Target, bacterial small ribosomal subunit protein uS5: MVDADYIEDRFIEEIEAEENLPFFEKVLYINRVTKVVKGGKKLGFSALVVVGDRNGKVGIGMSKAAEVPQAMTKAIEYAKKHLEEVPISGSTVLYPLTARFCASRIIIKPASSGTGIIAGGPVRAVLAAAGIKDAVCKSSGSNNCINVVKATMAALGKMRAISERHKIRKELQKESLDA
Starting design, a 71-residue minibinder: DEMREIANELFLELIKAQDDPEAYFSTAEKIMQFFLERGEEQYIKHTLQFMLRYDAERGREVFREFLRRNQ

In silico complex, binder last:
């Protein structure tokens, strides 16, 4: 007699031991690709994913593997190890942001509560994973998904840098007043 | 091999359904059934992993029901 509860528990425990905190995860694409190896070509898959906690942490990952599950897992692990913190106040970005990556340019503007994320799908996924609920975005140049997403991450990185500078300036002003 | 290629195609179909939870789990159940009938335990485990990443509570429920039906 095979105990279904035992099989279920074993499989779930094995998977959960490899997975930690639940993260928001969205696959932006998986494409077939050709890997050039010694002796010829091998078919594989390239996966681009976005992960985040919807609370200011977001990361992207891209990886290649021979099988879809392997490409997914590698991309997710890479993204989780390379999370960026985005300072969020309320539901939108703090400042208008612009950035480029290769031929892709992105502009992200604050928006009032209830506007939603007005953006192309890949940009919307990154902003949603970060926990941004309201923003108006425009992209120009290349619509290559990888480049658009990387430009979006670069724009969000500028917001973190600005916020960090404000904290440092306030600490220096406080020290100057006390001295 | 041929089974690996079939598995990749089925997982691509699963990912295409990610914006519709009902379609996602319906597709995942069909994928698990397909591999069960062929003795491909590793791809059932991969499908479970996809479901747990997607929605851990519902993924467990769907997997438990799948196992119960196929004892």
């Amino acid at each position: 007699m095979v105990d279904a509860d035992y099989i279920e528990d074993r499989f779930i425990e094995e998977i959960e031991a490899e997975e930690n905190l639940p993260f928001f995860e969205k696959v932006l694409y998986i494409n077939r690709v050709t890997k050039v190896v010694k002796g010829g070509k091998k078919l594989g898959f390239s996966a681009l994913v976005v992960v985040g906690d919807r609370n200011g942490k977001v990361g992207i990952g891209m990886s290649k593997a021979a099988e879809v599950p392997q490409a997914m897992t590698k991309a997710i692990e890479y993204a989780k190890k390379h999370l960026e913190e985005v300072p969020i106040s309320g539901s939108t970005v703090l400042y208008p942001l612009t950035a480029r990556f290769c031929a892709s340019r992105i502009i992200i503007k604050p928006a009032s509560s209830g506007t939603g994320i007005i953006a192309g799908g890949p940009v919307r996924a990154v902003l949603a994973a970060a926990g941004i609920k309201d923003a108006v975005c425009k992209s120009s140049g290349s619509n290559n998904c990888i480049n658009v997403v990387k430009a979006t991450m670069a724009a969000l990185g500028k917001m973190r840098a600005i916020s960090e500078r404000h904290k440092i300036r306030k600490e220096l002003q406080k020290e100057s007043l006390d001295a | 091999d041929e089974m690996r290629e079939i598995a990749n195609e089925l997982f691509l179909e699963l990912i295409k359904a990610q914006d519709d939870p009902e379609a996602y789990f319906s597709t995942a159940e069909k994928i698990m059934q397909f591999f069960l009938e062929r003795g491909e335990e590793q791809y059932i485990k991969h499908t479970l992993q996809f479901m747990l990443r997607y929605d851990a509570e519902r993924g467990r429920e769907v997997f438990r029901e799948f196992l119960r039906r196929n004892q």

The structures and the outcomes below are all computed, expected from a structure prediction model, and may not reflect real binding.

## Step 1: F11->I/E41->Y

The first step joined two mutations, F11->I in helix 1 and E41->Y in helix 3 of the binder. Against the starting design, which served as the first reference, the double mutant was far less likely to bind, by the model, and the reference was kept. Binder F11 had lain against target V68 and P69, at the start of a target helix. Binder E41 had formed a salt bridge with target R10 and touched target F11. The mutant could not be placed reliably on the target, so its new contacts cannot be read. Isoleucine is nonpolar like phenylalanine but lacks the aromatic ring, and tyrosine cannot carry the negative charge that had faced R10. Either loss may have contributed, and the pair does not show which mattered more.

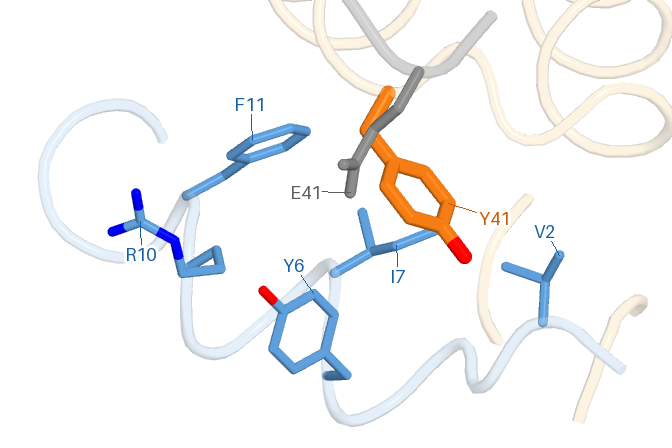
The E41->Y mutation, with the old side chain in gray, the new one in orange and the target's residues, including R10 and F11, in blue. Here and below, any dashes link polar atoms that lie close in one sampled model; the text goes by what most predictions agree on, which may be fewer bonds.

## Step 2: K45->L/F50->V

Two helix 3 residues of the binder were changed together here, K45->L and F50->V. The calculation disfavored the result, and the reference did not change. K45 had paired its positive charge with target E14 while its chain lay along target F11 and I15. As leucine it still touched F11 and E14, but the salt bridge was gone. F50 had covered target P69 and M72, and the valine reached only M72. The whole pose also shifted, and binder I15 lost its contact with target I30. Valine is smaller than phenylalanine and offers less nonpolar surface, which may account for part of the loss, although the two mutations were not separated.

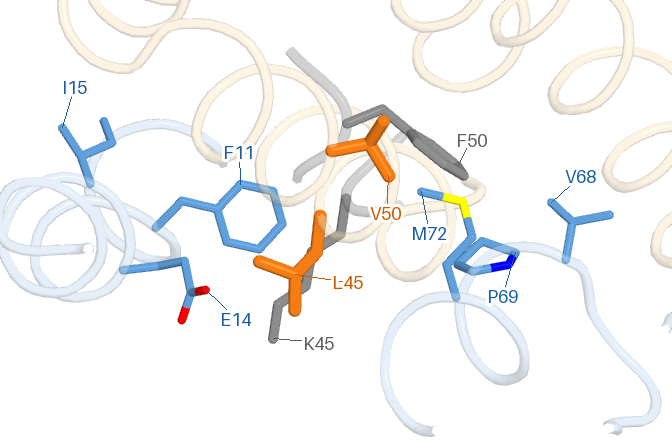
The K45->L and F50->V mutations, shown with target residues F11, E14, I15, V68, P69 and M72.

## Step 3: D19->H

D19 sits in the loop after helix 1 of the binder, and this step made it histidine. The mutant was a poorer predicted binder than the reference, which was retained. In the reference, D19 formed a salt bridge with target K26, on a strand. H19 made no lasting contact with the target at all. The neighborhood changed too: binder Q18 lost its hydrogen bond to the backbone of target V27, and binder I15 no longer touched V27. A likely reason is charge, since aspartate is negative and suits a lysine, whereas histidine is neutral or positive and cannot replace that attraction.

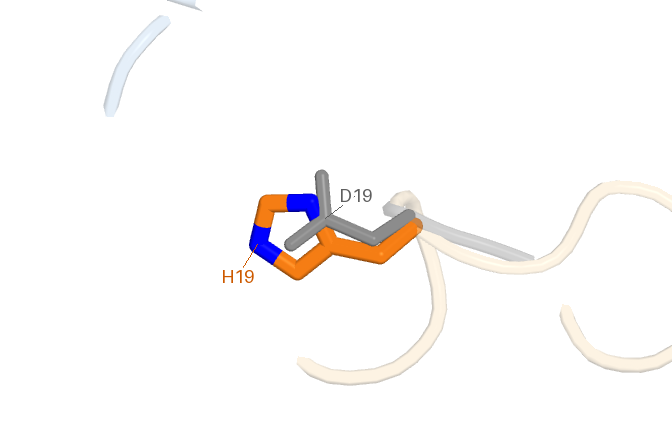
The D19->H mutation, with the old binder laid onto the new pose and no target residue close enough to be drawn.

## Step 4: K45->S

Position 45 was revisited alone, with serine in place of lysine. Predicted affinity was essentially unchanged, and the reference stayed in place. The lysine's salt bridge with target E14 gave way to a hydrogen bond from S45 to the same residue, and contact with target F11 survived while that with target I15 did not. Further along helix 3, binder Q49 and R53 both lost their polar links to target E19. Serine is small and uncharged but still polar, so its hydrogen bond may have made up for some of what the lysine had provided.

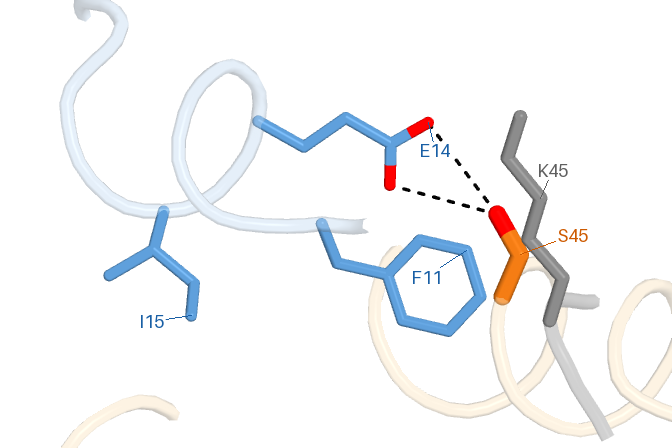
The K45->S mutation, shown with target residues F11, E14 and I15.

## Step 5: I15->V

This step shortened a nonpolar side chain in the middle of the interface, I15->V in helix 1 of the binder. The model rated the mutant about level with the reference, and the mutation was not carried forward. I15 had rested against target V27 and I30, neighbors on a strand, and V15 touched the same two residues. Binder F63, in helix 4, also came into contact with target I7. Valine is only slightly smaller than isoleucine and equally nonpolar, which probably explains why so little changed.

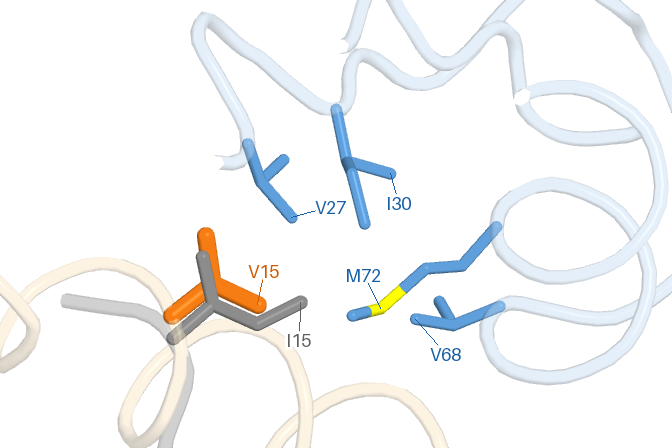
The I15->V mutation, shown with target residues V27, I30, V68 and M72.

## Step 6: R53->Y

Arginine 53, in helix 3 of the binder, became tyrosine. The mutant was more likely to bind, by the model, and it became the new reference. R53 had formed a salt bridge with target E19 and a hydrogen bond with target T73, while also touching I76. Y53 kept a polar link to E19, now a hydrogen bond, and lay against E19, E25 and I76. The T73 contacts disappeared, as did the salt bridge between binder E9 and target R32. One set of contacts replaced another of similar extent, so the contacts alone do not settle why tyrosine was preferred.

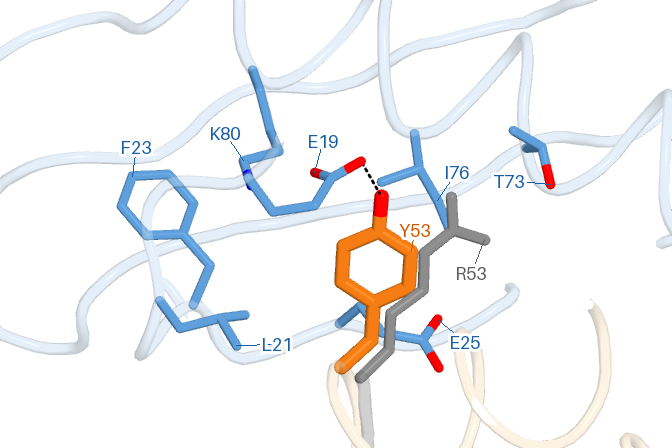
The R53->Y mutation, shown with target residues E19, L21, F23, E25, T73, I76 and K80.

## Step 7: Q18->E

With Y53 in place, the next mutation was Q18->E, at the end of binder helix 1. It was computed to be strongly unfavorable, and the reference carrying Y53 was kept. Q18 had made a hydrogen bond to the backbone of target V27 and lain against K26 and V27. The glutamate formed a salt bridge with K26 instead, and the bond to the V27 backbone was lost. An added ionic pair was therefore no guarantee of a better prediction. Glutamate is almost the same size as glutamine, so the change from a neutral amide to a negative charge is the likeliest source of the penalty.

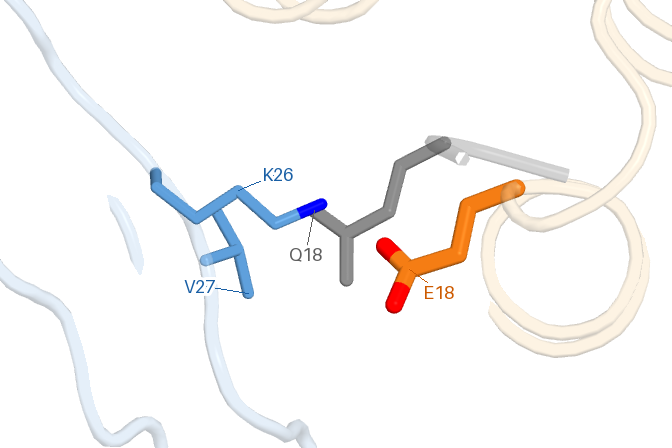
The Q18->E mutation, shown with target residues K26 and V27.

## Step 8: H46->D/Y54->K

Two mutations in helix 3 of the binder were made together, H46->D and Y54->K. Predicted affinity was higher than for the reference, and both were carried forward alongside Y53. Residue 46 touched target P69 before and after the change. Residue 54 had no lasting contact with the target as tyrosine, and none as lysine in this model. The listed contacts thus offer no explanation for the gain, and with both residues changed at once neither can be given the credit.

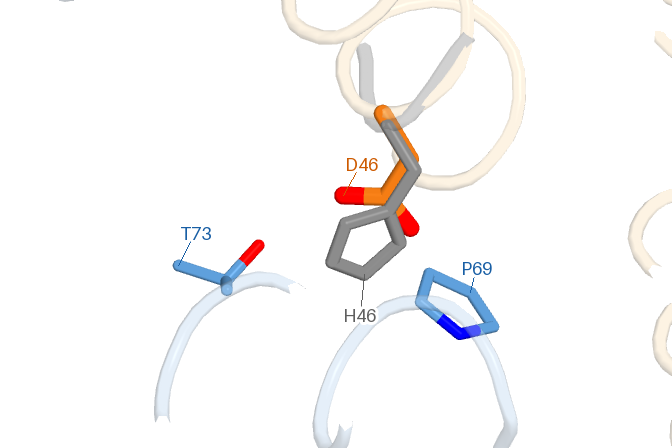
The H46->D mutation, shown with target residues P69 and T73.

## Step 9: Y53->S

The tyrosine introduced at position 53 was now replaced by serine. The calculation hardly distinguished the mutant from the reference, and Y53 was retained. The tyrosine had lain against target E19, F23, E25 and I76. The much smaller serine made only slight contact with F23, E25 and K80, while binder Q18 gained contact with target K26. The small effect suggests that, in this background, the broad contact made by the tyrosine ring contributed little to the prediction.

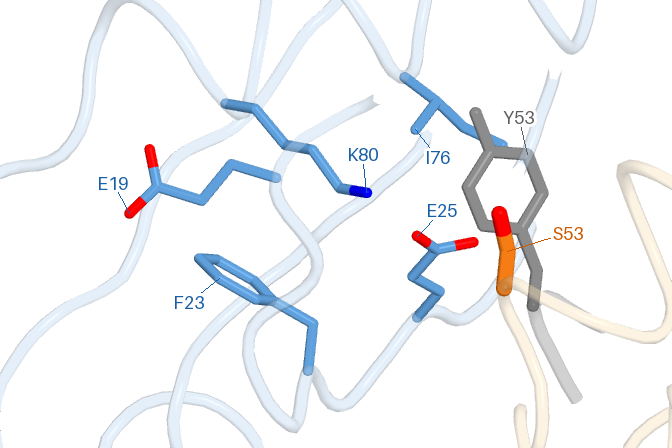
The Y53->S mutation, shown with target residues E19, F23, E25, I76 and K80.

## Step 10: E41->W

Position 41 was tested again, this time alone and with tryptophan. The mutant was neither a better nor a poorer predicted binder to any clear degree, so the reference was unchanged. E41 had paired with target R10 and touched target F11. W41 gave up the salt bridge and lay against target I7 and F11. A large aromatic side chain suits such nonpolar neighbors, and this may have offset the lost charge pairing.

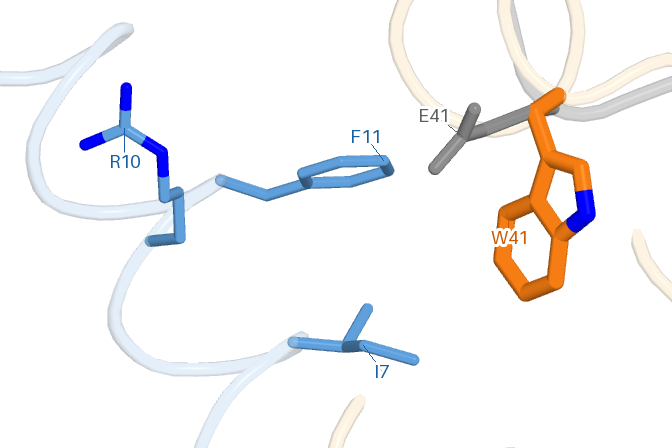
The E41->W mutation, shown with target residues I7, R10 and F11.

## Step 11: E9->W/L12->D

Two positions in helix 1 of the binder changed together, E9->W and L12->D. The double mutant was far less likely to bind, by the model, and the reference stood. E9 had made only slight contact with target R32, and W9 made no lasting contact. L12 had rested against target I30 and V68, and D12 lost both. A negatively charged side chain is poorly suited to such nonpolar surroundings, so L12->D probably accounts for much of the damage, though the mutations were never tested apart.

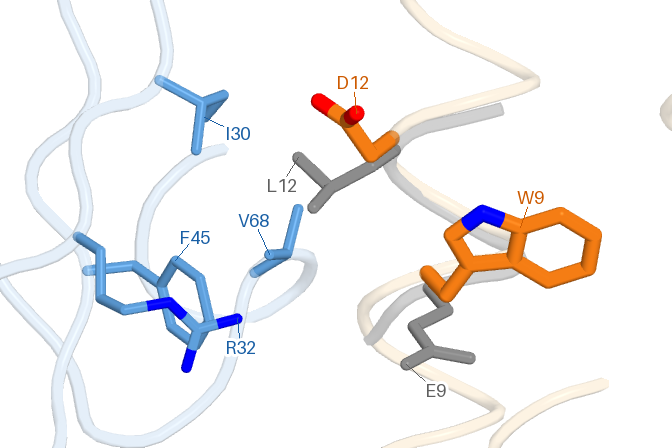
The E9->W and L12->D mutations, shown with target residues I30, R32, F45 and V68.

## Step 12: Q18->N

Glutamine 18 was replaced by asparagine, which has the same amide group on a shorter side chain. The calculation strongly disfavored the mutant, and Q18 was kept. The hydrogen bond to the backbone of target V27 was lost, leaving only slight contact with K26 and V27. Elsewhere, binder Y43 lost its hydrogen bond to target E67. The amide was still present, so the shorter reach of asparagine is a plausible reason for the loss.

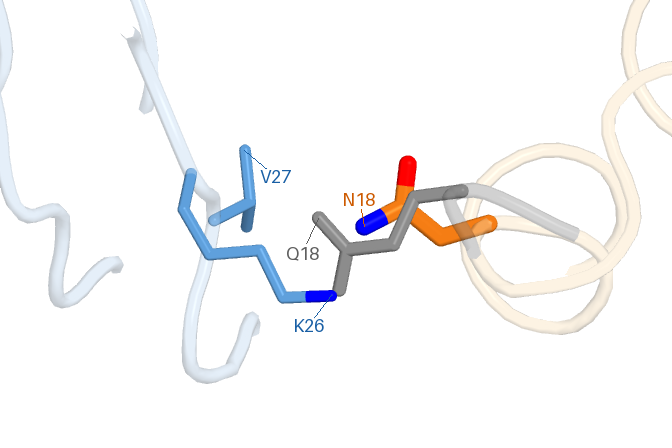
The Q18->N mutation, shown with target residues K26 and V27.

## Step 13: I15->V

I15->V was tried a second time, now in a binder carrying Y53, D46 and K54. This time the mutant was favored by the calculation, and it became the new reference. I15 had touched target V27, I30 and M72, and V15 touched all three as well. The one recorded gain was contact between binder Y43 and target P69. The same mutation had made little difference in the starting design, so its predicted value seems to depend on the surrounding sequence. The contacts do not show how.

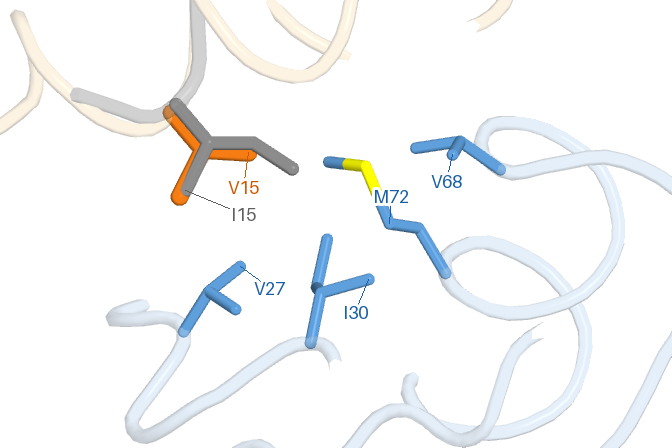
The I15->V mutation in the later background, shown with target residues V27, I30, V68 and M72.

## Step 14: L36->F

L36, in helix 2 of the binder, was changed to phenylalanine. Predicted affinity stayed about the same, and the reference was not replaced. The leucine had no lasting contact with the target, whereas F36 lay against V2, D3 and A4 near the start of the target chain. The larger aromatic side chain plausibly explains the extra reach, but the added contact brought no clear predicted benefit.

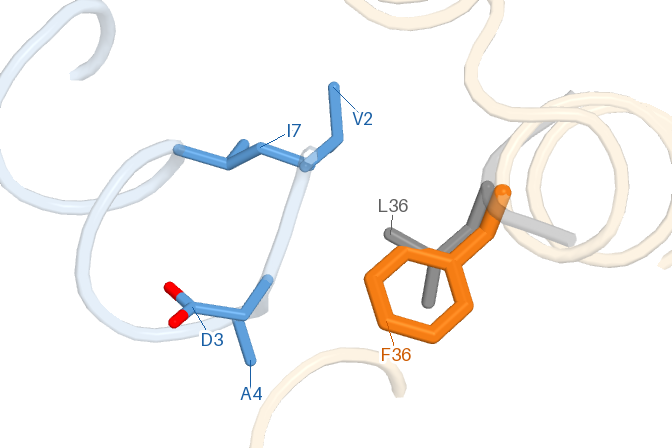
The L36->F mutation, shown with target residues V2, D3, A4 and I7.

## Step 15: I44->V/L67->M

This step combined I44->V in helix 3 with L67->M in helix 4 of the binder. The model saw no real difference from the reference, which was kept. I44 had touched target F11, and the smaller valine did not. L67 had lain against target I7 and E8, while M67 met A4 and I7. All four side chains are nonpolar, which fits the small overall effect.

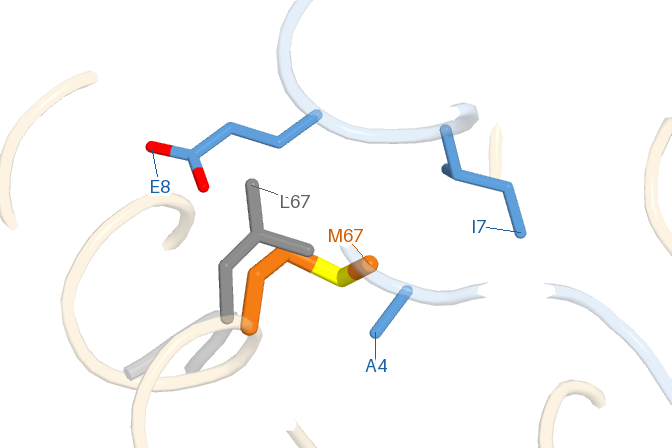
The L67->M mutation from the paired change, shown with target residues A4, I7 and E8.

## Step 16: L67->M

L67->M was then made by itself. It too left the prediction roughly where it was, and L67 remained in the reference. The methionine touched target E8 but no longer I7. Leucine and methionine are both nonpolar and similar in size, so a near-neutral result is unsurprising.

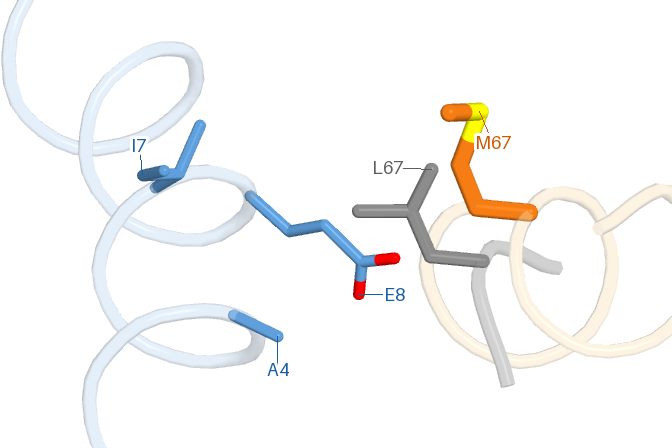
The L67->M mutation made alone, shown with target residues A4, I7 and E8.

## Step 17: R4->Y/Q18->E

The last step changed both ends of binder helix 1, R4->Y and Q18->E. The double mutant was a far poorer predicted binder, and the reference was left unchanged. R4 had formed a salt bridge with target E67. Y4 still touched E67 and made a hydrogen bond to the backbone of target A66, but it could not supply the positive charge. E18 kept the hydrogen bond to the backbone of target V27 this time, so loss of that bond cannot explain this result. Binder V15 lost contact with target V27 and M72, and binder Y43 lost its hydrogen bond to E67. The unfavorable charge changes at both positions may have contributed, but their shares cannot be separated.

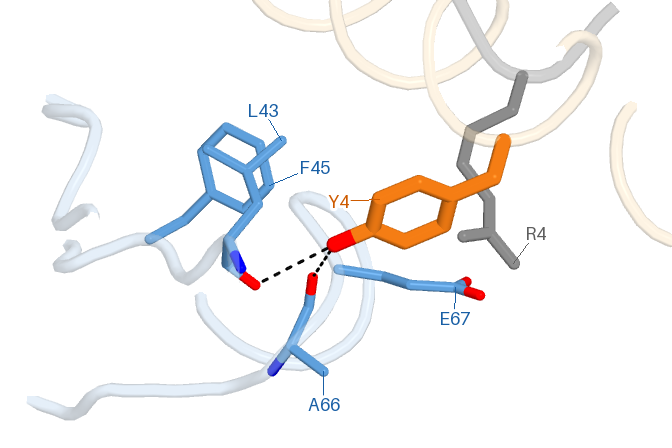
The R4->Y mutation, shown with target residues L43, F45, A66 and E67.

## The final design

The best design overall was the reference set in step 13, which carries I15->V, H46->D, R53->Y and Y54->K. It was far more likely to bind than the starting design, by the model. In its predicted complex, K54 forms a salt bridge with target E25, a contact not seen when that mutation was introduced.

Final design: DEMREIANELFLELVKAQDDPEAYFSTAEKIMQFFLERGEEQYIKDTLQFMLYKDAERGREVFREFLRRNQ

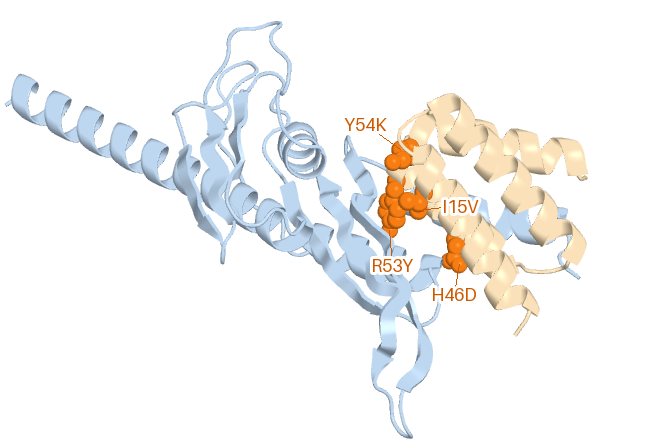
The whole final complex, with the target in pale blue, the binder in pale orange and the side chains that differ from the start as orange spheres.

## What this target wants from a binder

The predictions favor a binder whose first helix places nonpolar side chains over target V27, I30, V68 and M72. Position 15 suits valine or isoleucine, with valine preferred only in the later background. Position 12 appears to need a nonpolar residue such as leucine, although its aspartate variant was tested only alongside E9->W. At position 18 the predictions favor glutamine: asparagine was far worse, and glutamate was far worse both alone and beside R4->Y.

Charge should complement the target. An acid at position 19 suits K26, and histidine there was disfavored. A base at position 4 matches E67, though its replacement was never tested alone. More ionic contact is not always better, as Q18->E showed.

In helix 3, position 45 accepted lysine or serine, position 41 accepted glutamate or tryptophan, and position 53 accepted tyrosine or serine, with tyrosine favored over the original arginine. D46 and K54 were favored as a pair. Aromatic residues at positions 11 and 50 fit the nonpolar surface around P69, but both were changed only in combination, so the case for them is weaker. Positions 36 and 67 tolerated the nonpolar swaps tried.

The predictions therefore advise against shortening or charging Q18, removing the acid at position 19, or placing a charge among the nonpolar contacts of helix 1. They also caution against counting contacts as gains in themselves, since F36 added several without a clear benefit.